The binder covers a mostly greasy patch on the β-strands of YajC, a preprotein translocase subunit from Sulfobacillus. Valine and isoleucine side chains form the middle of this surface, with a pair of glycines at one side and charged residues along the rim. The binder, an 87-residue miniprotein, lays its own sheet across it.

Target sequence: MTIWMFTQQSRNQKNRQQLQKSLQKGDRVVTVGGVIGTVVQVDDKRVVLQVADNVRIDVLKTAVGGKYQDS

Starting binder: RRIEQLVVTFEVDGERWVAIAAAVDPDDGSKANVFLLRGGRARYVANDPASFLKETPSAPASAFGPDVPESVVRRALRALREELARS

Predicted starting complex, target first:
């Protein structure tokens, strides 16, 4: 049966949905693949990250890997 | 100071690009993932980028997707190398 497959898919989806819901202006994040930026705008499917003084990029929320904290 | 990423912008044929080199290992800055984004506010997420090898300027345009011109890849790698040399 495929219950095992549903459980793995549900867990991954829940973790990403919680991350996506928690993104807000001012959060420092890292993308899948390692790009670090500061959230300057949050839309339904995207966030705008500031990655340098005058450089902003649009990133799909699903491409955000997590929050990033410098110590 | 350790540099974890480099960001450059450049223009090719009136179109603005952003290139980002993000260190693969924070303790080893010799390798980076390279991302190319088109436009002033880039509207696409780069696919998994090819590893950036400092001595290999021939990273193929196909590593960034079929719609990225090879001339843009070369310009991006040059700009990233120049920015690395300044830092």
């Amino acid at each position: 049966m495929t219950i095992w497959m549903f459980t793995q898919q549900s867990r991954n989806q829940k973790n990403r949905q919680q991350l996506q819901k928690s993104l807000q202006k001012g959060d420092r994040v890292v993308t899948v693949g390692g790009v670090i930026g500061t959230v300057v705008q949050v839309d339904d499917k995207r966030v705008v990250l500031q990655v340098a003084d005058n450089v902003r990029i649009d990133v799909l929320k699903t491409a955000v890997g997590g929050k990033y904290q410098d110590s | 100071r350790r540099i974890e990423q480099l960001v450059v912008t450049f223009e090719v044929d009136g179109e603005r690009w952003v290139a980002i080199a993000a260190a693969v290992d924070p303790d080893d800055g010799s390798k980076a993932n390279v991302f190319l984004l088109r436009g002033g506010r880039a509207r696409y997420v780069a696919n998994d980028p090819a590893s950036f090898l400092k001595e290999t300027p021939s990273a193929p345009a196909s590593a960034f997707g079929p719609d990225v011109p090879e001339s843009v890849v070369r310009r991006a790698l040059r700009a990233l190398r120049e920015e690395l040399a300044r830092s």

Every structure and outcome here is computed, and none comes from a binding measurement. Each mutant is built on, and compared with, the best design so far, which I call the reference. All swaps are in the binder.

## Gln5Val

Gln5Val is predicted to diminish binding sharply. In the reference, Gln5 on the binder's first strand lies against target Ile36 and hydrogen-bonds to its backbone. The mutant has no reliable docked structure. Valine suits a strand, but it is shorter and has no polar group, so losing that hydrogen bond is a plausible cause.

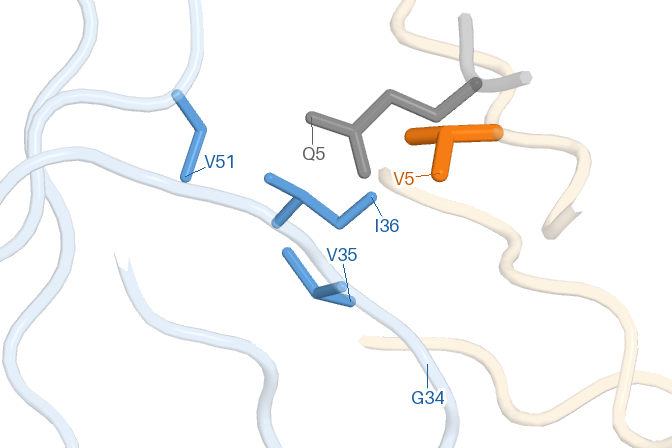
Gln5Val near target Gly34, Val35, Ile36 and Val51, with the old side chain gray, the new one orange and target residues blue. Here and below, any dashes link polar atoms that lie close in one sampled model; the description keeps to bonds found in a majority of the models.

## Gln5Phe/Val7Ile/Ile20Tyr

Gln5Phe/Val7Ile/Ile20Tyr gives a large predicted loss. Besides removing the glutamine, it enlarges two hydrophobic residues: binder Val7, which rests on target Val51, Ala52 and Val55, and binder Ile20, which meets target Val35 and Val51. Crowding is possible, but the complex is too uncertain to inspect, and no single swap can be blamed.

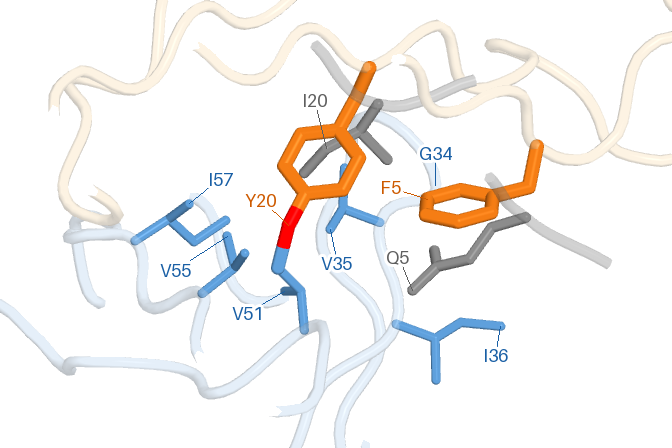
Ile20Tyr and Gln5Phe with target Val35, Ile36, Val51 and neighbors.

## Gln5Met/Val7Trp/Leu37Phe

With Gln5Met/Val7Trp/Leu37Phe, predicted binding drops steeply. No convincing placement remains for the binder. Methionine has about the reach of glutamine without its amide, and tryptophan is far bulkier than valine. Leu37, on the third strand, contacts target Ile57 in the reference, and its replacement cannot be judged in this company.

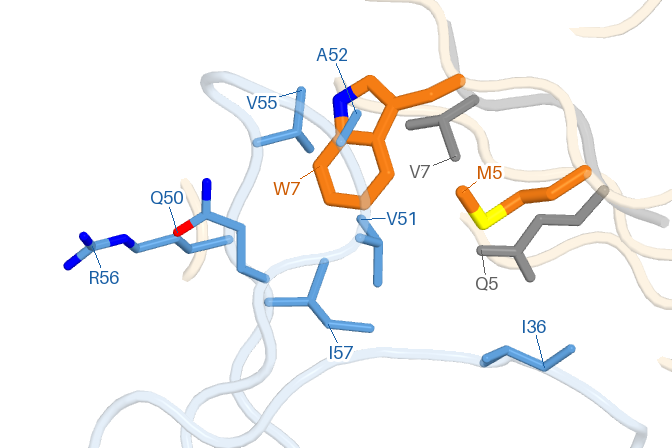
Gln5Met and Val7Trp, laid onto the earlier pose, near target Ile36, Val51, Ala52 and Val55.

## Arg43Ala

Arg43Ala leaves predicted binding about where it was. Arg43, on the binder's fourth strand, sits close to target Arg46, while alanine makes no lasting contact. Separating like charges sounds helpful, but this pair apparently costs little, perhaps because flexible side chains at the rim are screened by water. The reference keeps Arg43.

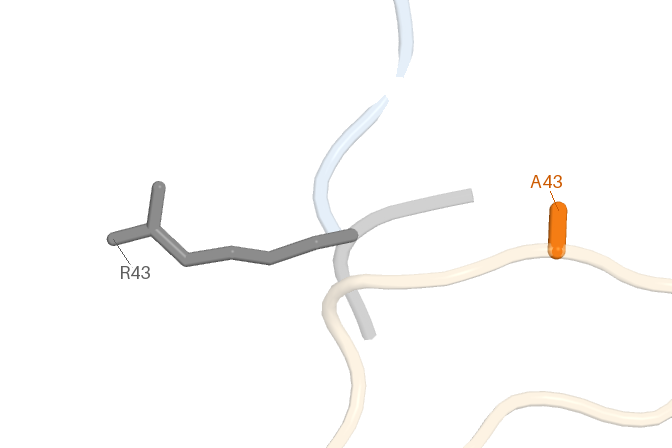
Arg43Ala, with the old binder laid onto the new pose and no target residue close enough to draw.

## Ile20Leu

Ile20Leu is predicted to diminish binding. Isoleucine on the second strand fits against target Val35 and Val51, whereas the leucine mutant cannot be docked with confidence. The two side chains have the same size and similar greasiness, which points to shape. Isoleucine branches nearer the backbone, a feature that favors strands and may suit this spot.

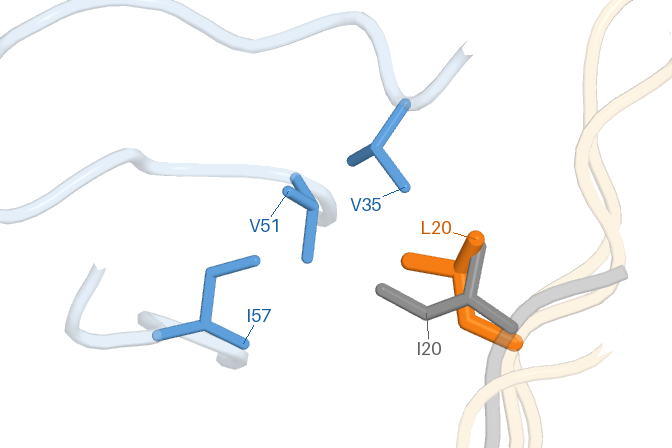
Ile20Leu beside target Val35, Val51 and Ile57.

## Arg41Lys

Arg41Lys brings no clear predicted change. From its loop, binder Arg41 only grazes target Gln41, Val48, Arg56 and Asp58. Lysine keeps the positive charge and just brushes Asp58, so the other glancing contacts seem dispensable.

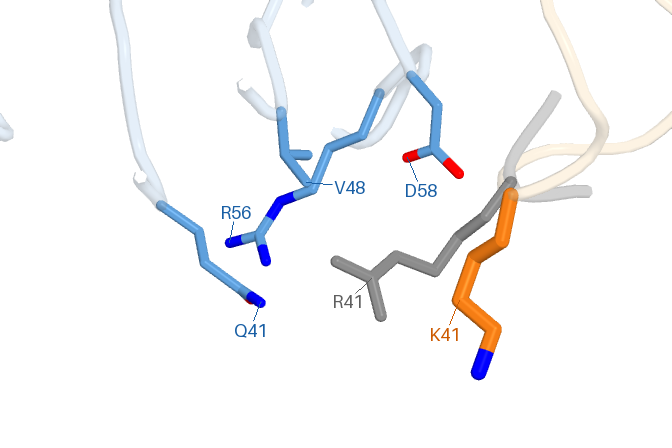
Arg41Lys near target Gln41, Val48, Arg56 and Asp58.

## Arg41Thr

Arg41Thr is also predicted to be roughly neutral. Threonine is short and uncharged, and it too makes only faint contact with target Asp58. Together with the lysine mutant, this suggests that neither length nor charge matters much here in this reference. Arg41 stays.

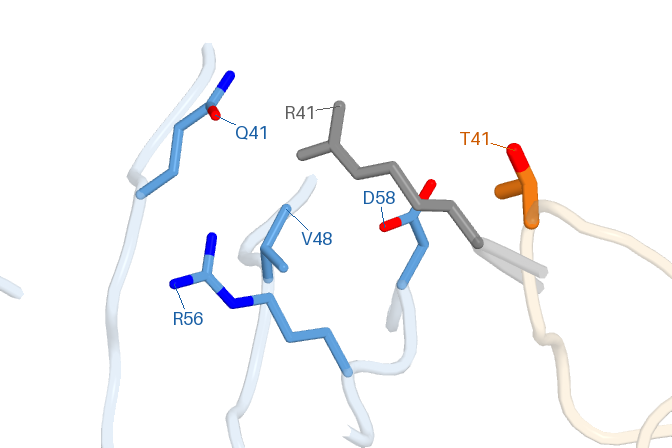
Arg41Thr with target Gln41, Val48, Arg56 and Asp58.

## Val7Tyr

A large predicted loss follows from Val7Tyr. Valine nestles among target Val51, Ala52 and Val55, and with tyrosine the binder finds no dependable position. As a lone swap, this shows that position 7 is sensitive in its own right. The likely reading is that an aromatic ring cannot fit the space.

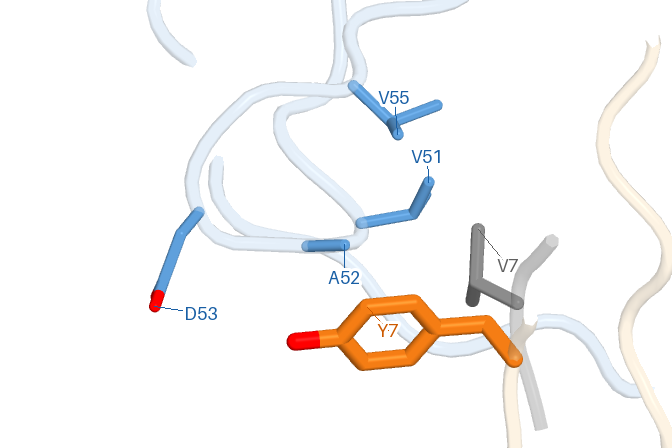
Val7Tyr beside target Val51, Ala52, Asp53 and Val55.

## Phe35His

Phe35His is predicted to boost binding. Phe35, on the binder's third strand, lies against target Gly33 and Val35. Histidine preserves that packing and adds a hydrogen bond to the Gly33 backbone. Glycine leaves its backbone exposed, so a flat ring with a polar nitrogen can both cover it and bond to it, which probably explains the gain. This mutant becomes the reference.

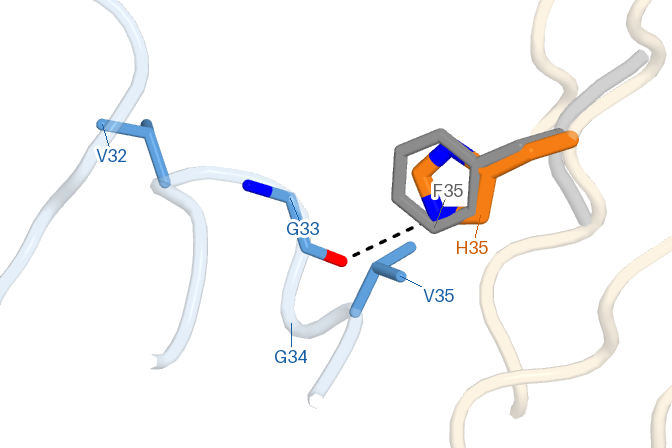
Phe35His next to target Val32, Gly33, Gly34 and Val35.

## Leu37Phe/Asp48Met/Glu55Asp

Leu37Phe/Asp48Met/Glu55Asp yields a predicted gain. Phenylalanine sits on target Ile57, as leucine did, while binder positions 48 and 55 have no persistent target contact before or after. Elsewhere, binder Ala22 leaves target Gly34, and binder Asn33 loses its hydrogen bond to the Gly33 backbone. Position 37 is the obvious candidate for the gain, though this mutant alone cannot show that. All three swaps carry forward.

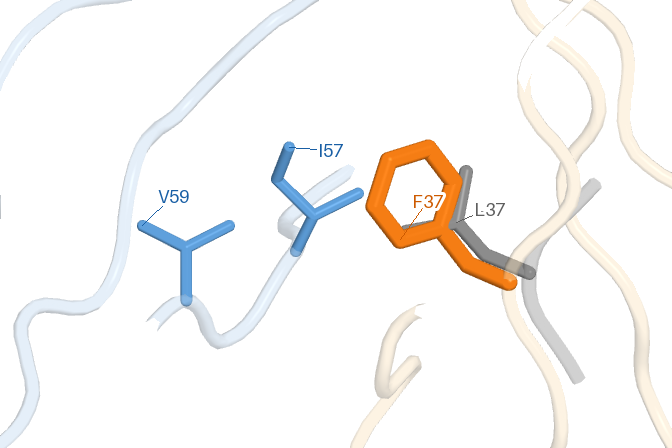
Leu37Phe beside target Ile57 and Val59.

## Phe37Leu

Going back with Phe37Leu is predicted to diminish binding. Both residues touch target Ile57, and Met48 and Asp55 remain in the binder, so this isolates a benefit from phenylalanine. Its broader face presumably covers the isoleucine more fully. The reference keeps Phe37.

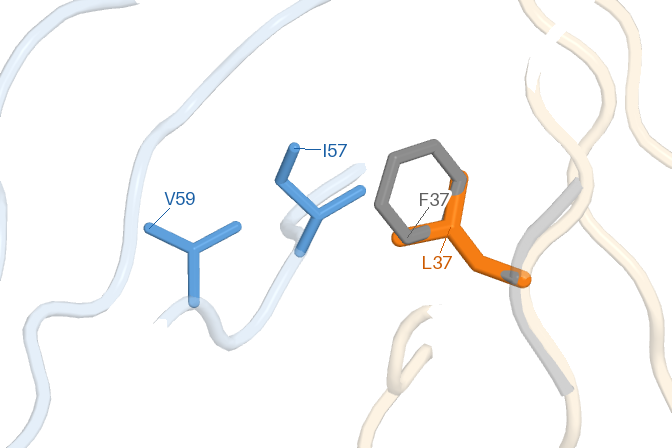
Phe37Leu with target Ile57 and Val59.

## Val7Asp/Ala22Asn/Arg41Ile

For Val7Asp/Ala22Asn/Arg41Ile, the predicted loss is severe. In the current reference, Val7 occupies its hydrophobic site, Ala22 rests on target Val35, and Arg41 skims target Ile57 and Asp58. The mutant gives no trustworthy complex. Burying aspartate among nonpolar residues should be costly, as charges are hard to strip of water, but the other swaps may contribute.

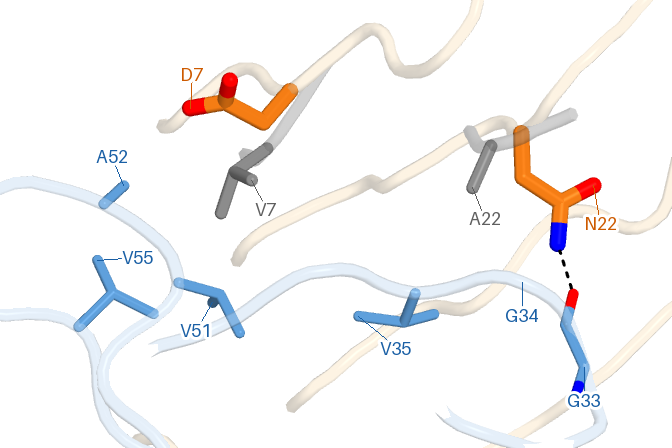
Val7Asp and Ala22Asn near target Val35, Val51, Ala52, Val55 and neighbors.

## Ala42Arg

Ala42Arg is predicted to diminish binding greatly. Ala42, on the fourth strand, tucks against target Ile57 while its backbone hydrogen-bonds to that of target Asp58. Arginine keeps neither contact, and the binder shifts.

Binder Gly40 takes over the backbone bond and Val18 reaches Ile57, but binder Ile20 comes off Ile57 and Ala22 off Val35. Binder Arg41 replaces Arg43 next to target Arg46. A long side chain seems not to fit where the strands meet.

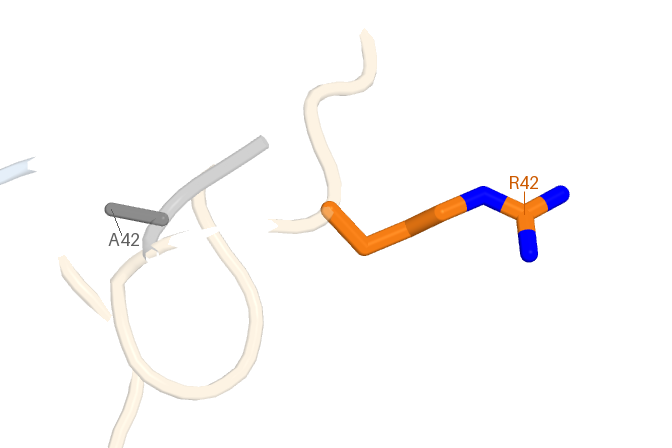
Ala42Arg, with the old binder laid onto the new pose and no target residue near enough to show.

## His35Asp/Phe37Leu/Ala61Pro

His35Asp/Phe37Leu/Ala61Pro comes out as a predicted loss. Aspartate gives up histidine's hydrogen bond and packing at target Gly33 and hardly reaches target Val35. Leucine still meets target Ile57, and binder position 61 has no stable contact either way. Since Phe37Leu is unfavorable alone, the cost of His35Asp cannot be separated out.

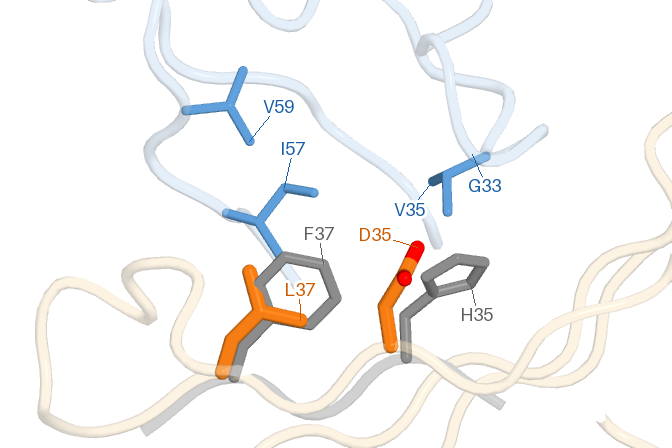
His35Asp and Phe37Leu beside target Gly33, Val35, Ile57 and Val59.

## Ala42Ile

Predicted binding diminishes with Ala42Ile. Isoleucine loses alanine's contacts with target Ile57 and Asp58, and the binder slips much as it did with arginine. Binder Gly40 again bonds to the Asp58 backbone, while Ile20 and Ala22 leave target Ile57 and Val35. Because a hydrophobic and a charged replacement both displace the binder, size looks like the shared problem.

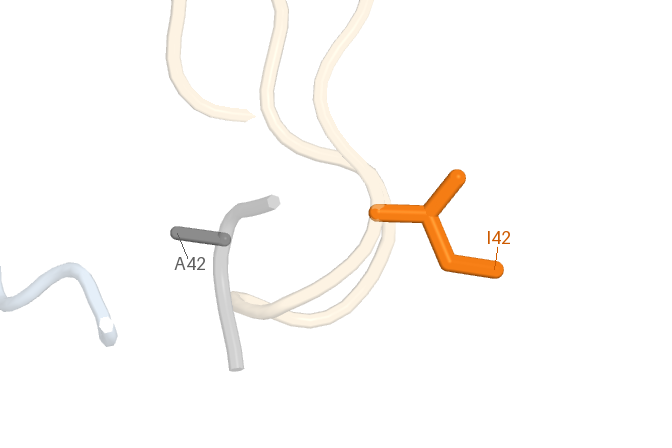
Ala42Ile, with the old binder laid onto the new pose and no target residue within drawing range.

## Ile20Leu/Ala22Glu/Val24Pro

Ile20Leu/Ala22Glu/Val24Pro produces a large predicted loss. Leucine holds target Val35 and Val51 but loses Ile57. Glutamate lies on target Gly34 instead of Val35, and proline drops the light touch that binder Val24 had on Gly33 and Gly34.

The binder moves, bringing Arg41 against target Asp58 but breaking the His35 hydrogen bond and both of Ala42's contacts. Ile20Leu was already unfavorable in an earlier reference, and the share of each swap is unknown.

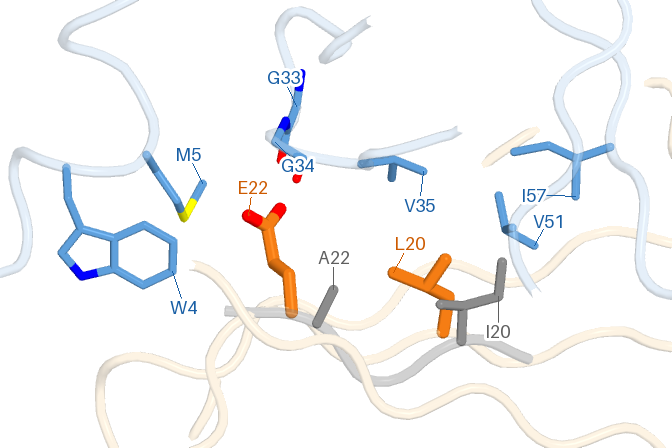
Ile20Leu and Ala22Glu near target Gly34, Val35, Val51, Ile57 and neighbors.

## Pro57Ala

Pro57Ala is predicted to boost binding. This binder loop position makes no steady contact with the target as either residue, so the contacts do not explain the gain. Removing proline's backbone constraint might let the loop settle differently, but that is a guess. The swap is kept.

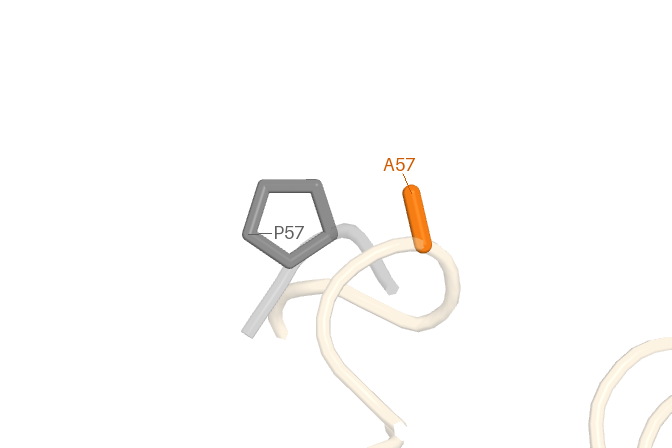
Pro57Ala, with no target residue close enough to draw.

## What the target wants

The best design is the Pro57Ala mutant, which also carries Phe35His, Leu37Phe, Asp48Met and Glu55Asp. It shows a large predicted gain over the start, with a confidently modelled interface.

Final binder: RRIEQLVVTFEVDGERWVAIAAAVDPDDGSKANVHLFRGGRARYVANMPASFLKDTASAPASAFGPDVPESVVRRALRALREELARS

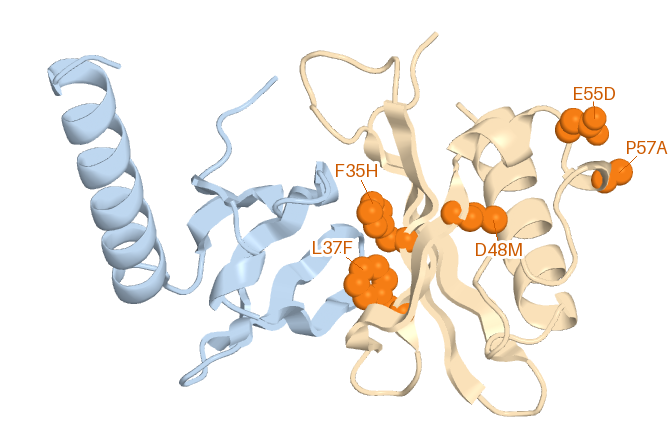
The final complex, with the target pale blue, the binder pale orange and side chains that differ from the start as orange spheres.

The predictions favor compact, β-branched binder residues over the hydrophobic middle: Val7 against target Val51, Ala52 and Val55, and Ile20 against target Val35, Val51 and Ile57. Binder Thr9 and Val18 also cover target Val55, and Pro26 touches target Tyr68, but these were never varied.

Where the target offers backbone, they favor side chains that both pack and hydrogen-bond, namely Gln5 at target Ile36 and His35 at target Gly33. Target Ile57 is best served by an aromatic Phe37 and a small Ala42, whose backbone pairs with target Asp58. Binder Arg41 and Arg43 form salt bridges to Asp58 in the final model, although replacing either one earlier made little difference.

The swaps to avoid, by these predictions, are those that remove the amide at binder position 5, put a large ring at 7, use leucine at 20 or 37, or add bulk at 42. A charge at 7 and larger polar residues at 22 also look risky, though they appear only in combined mutants.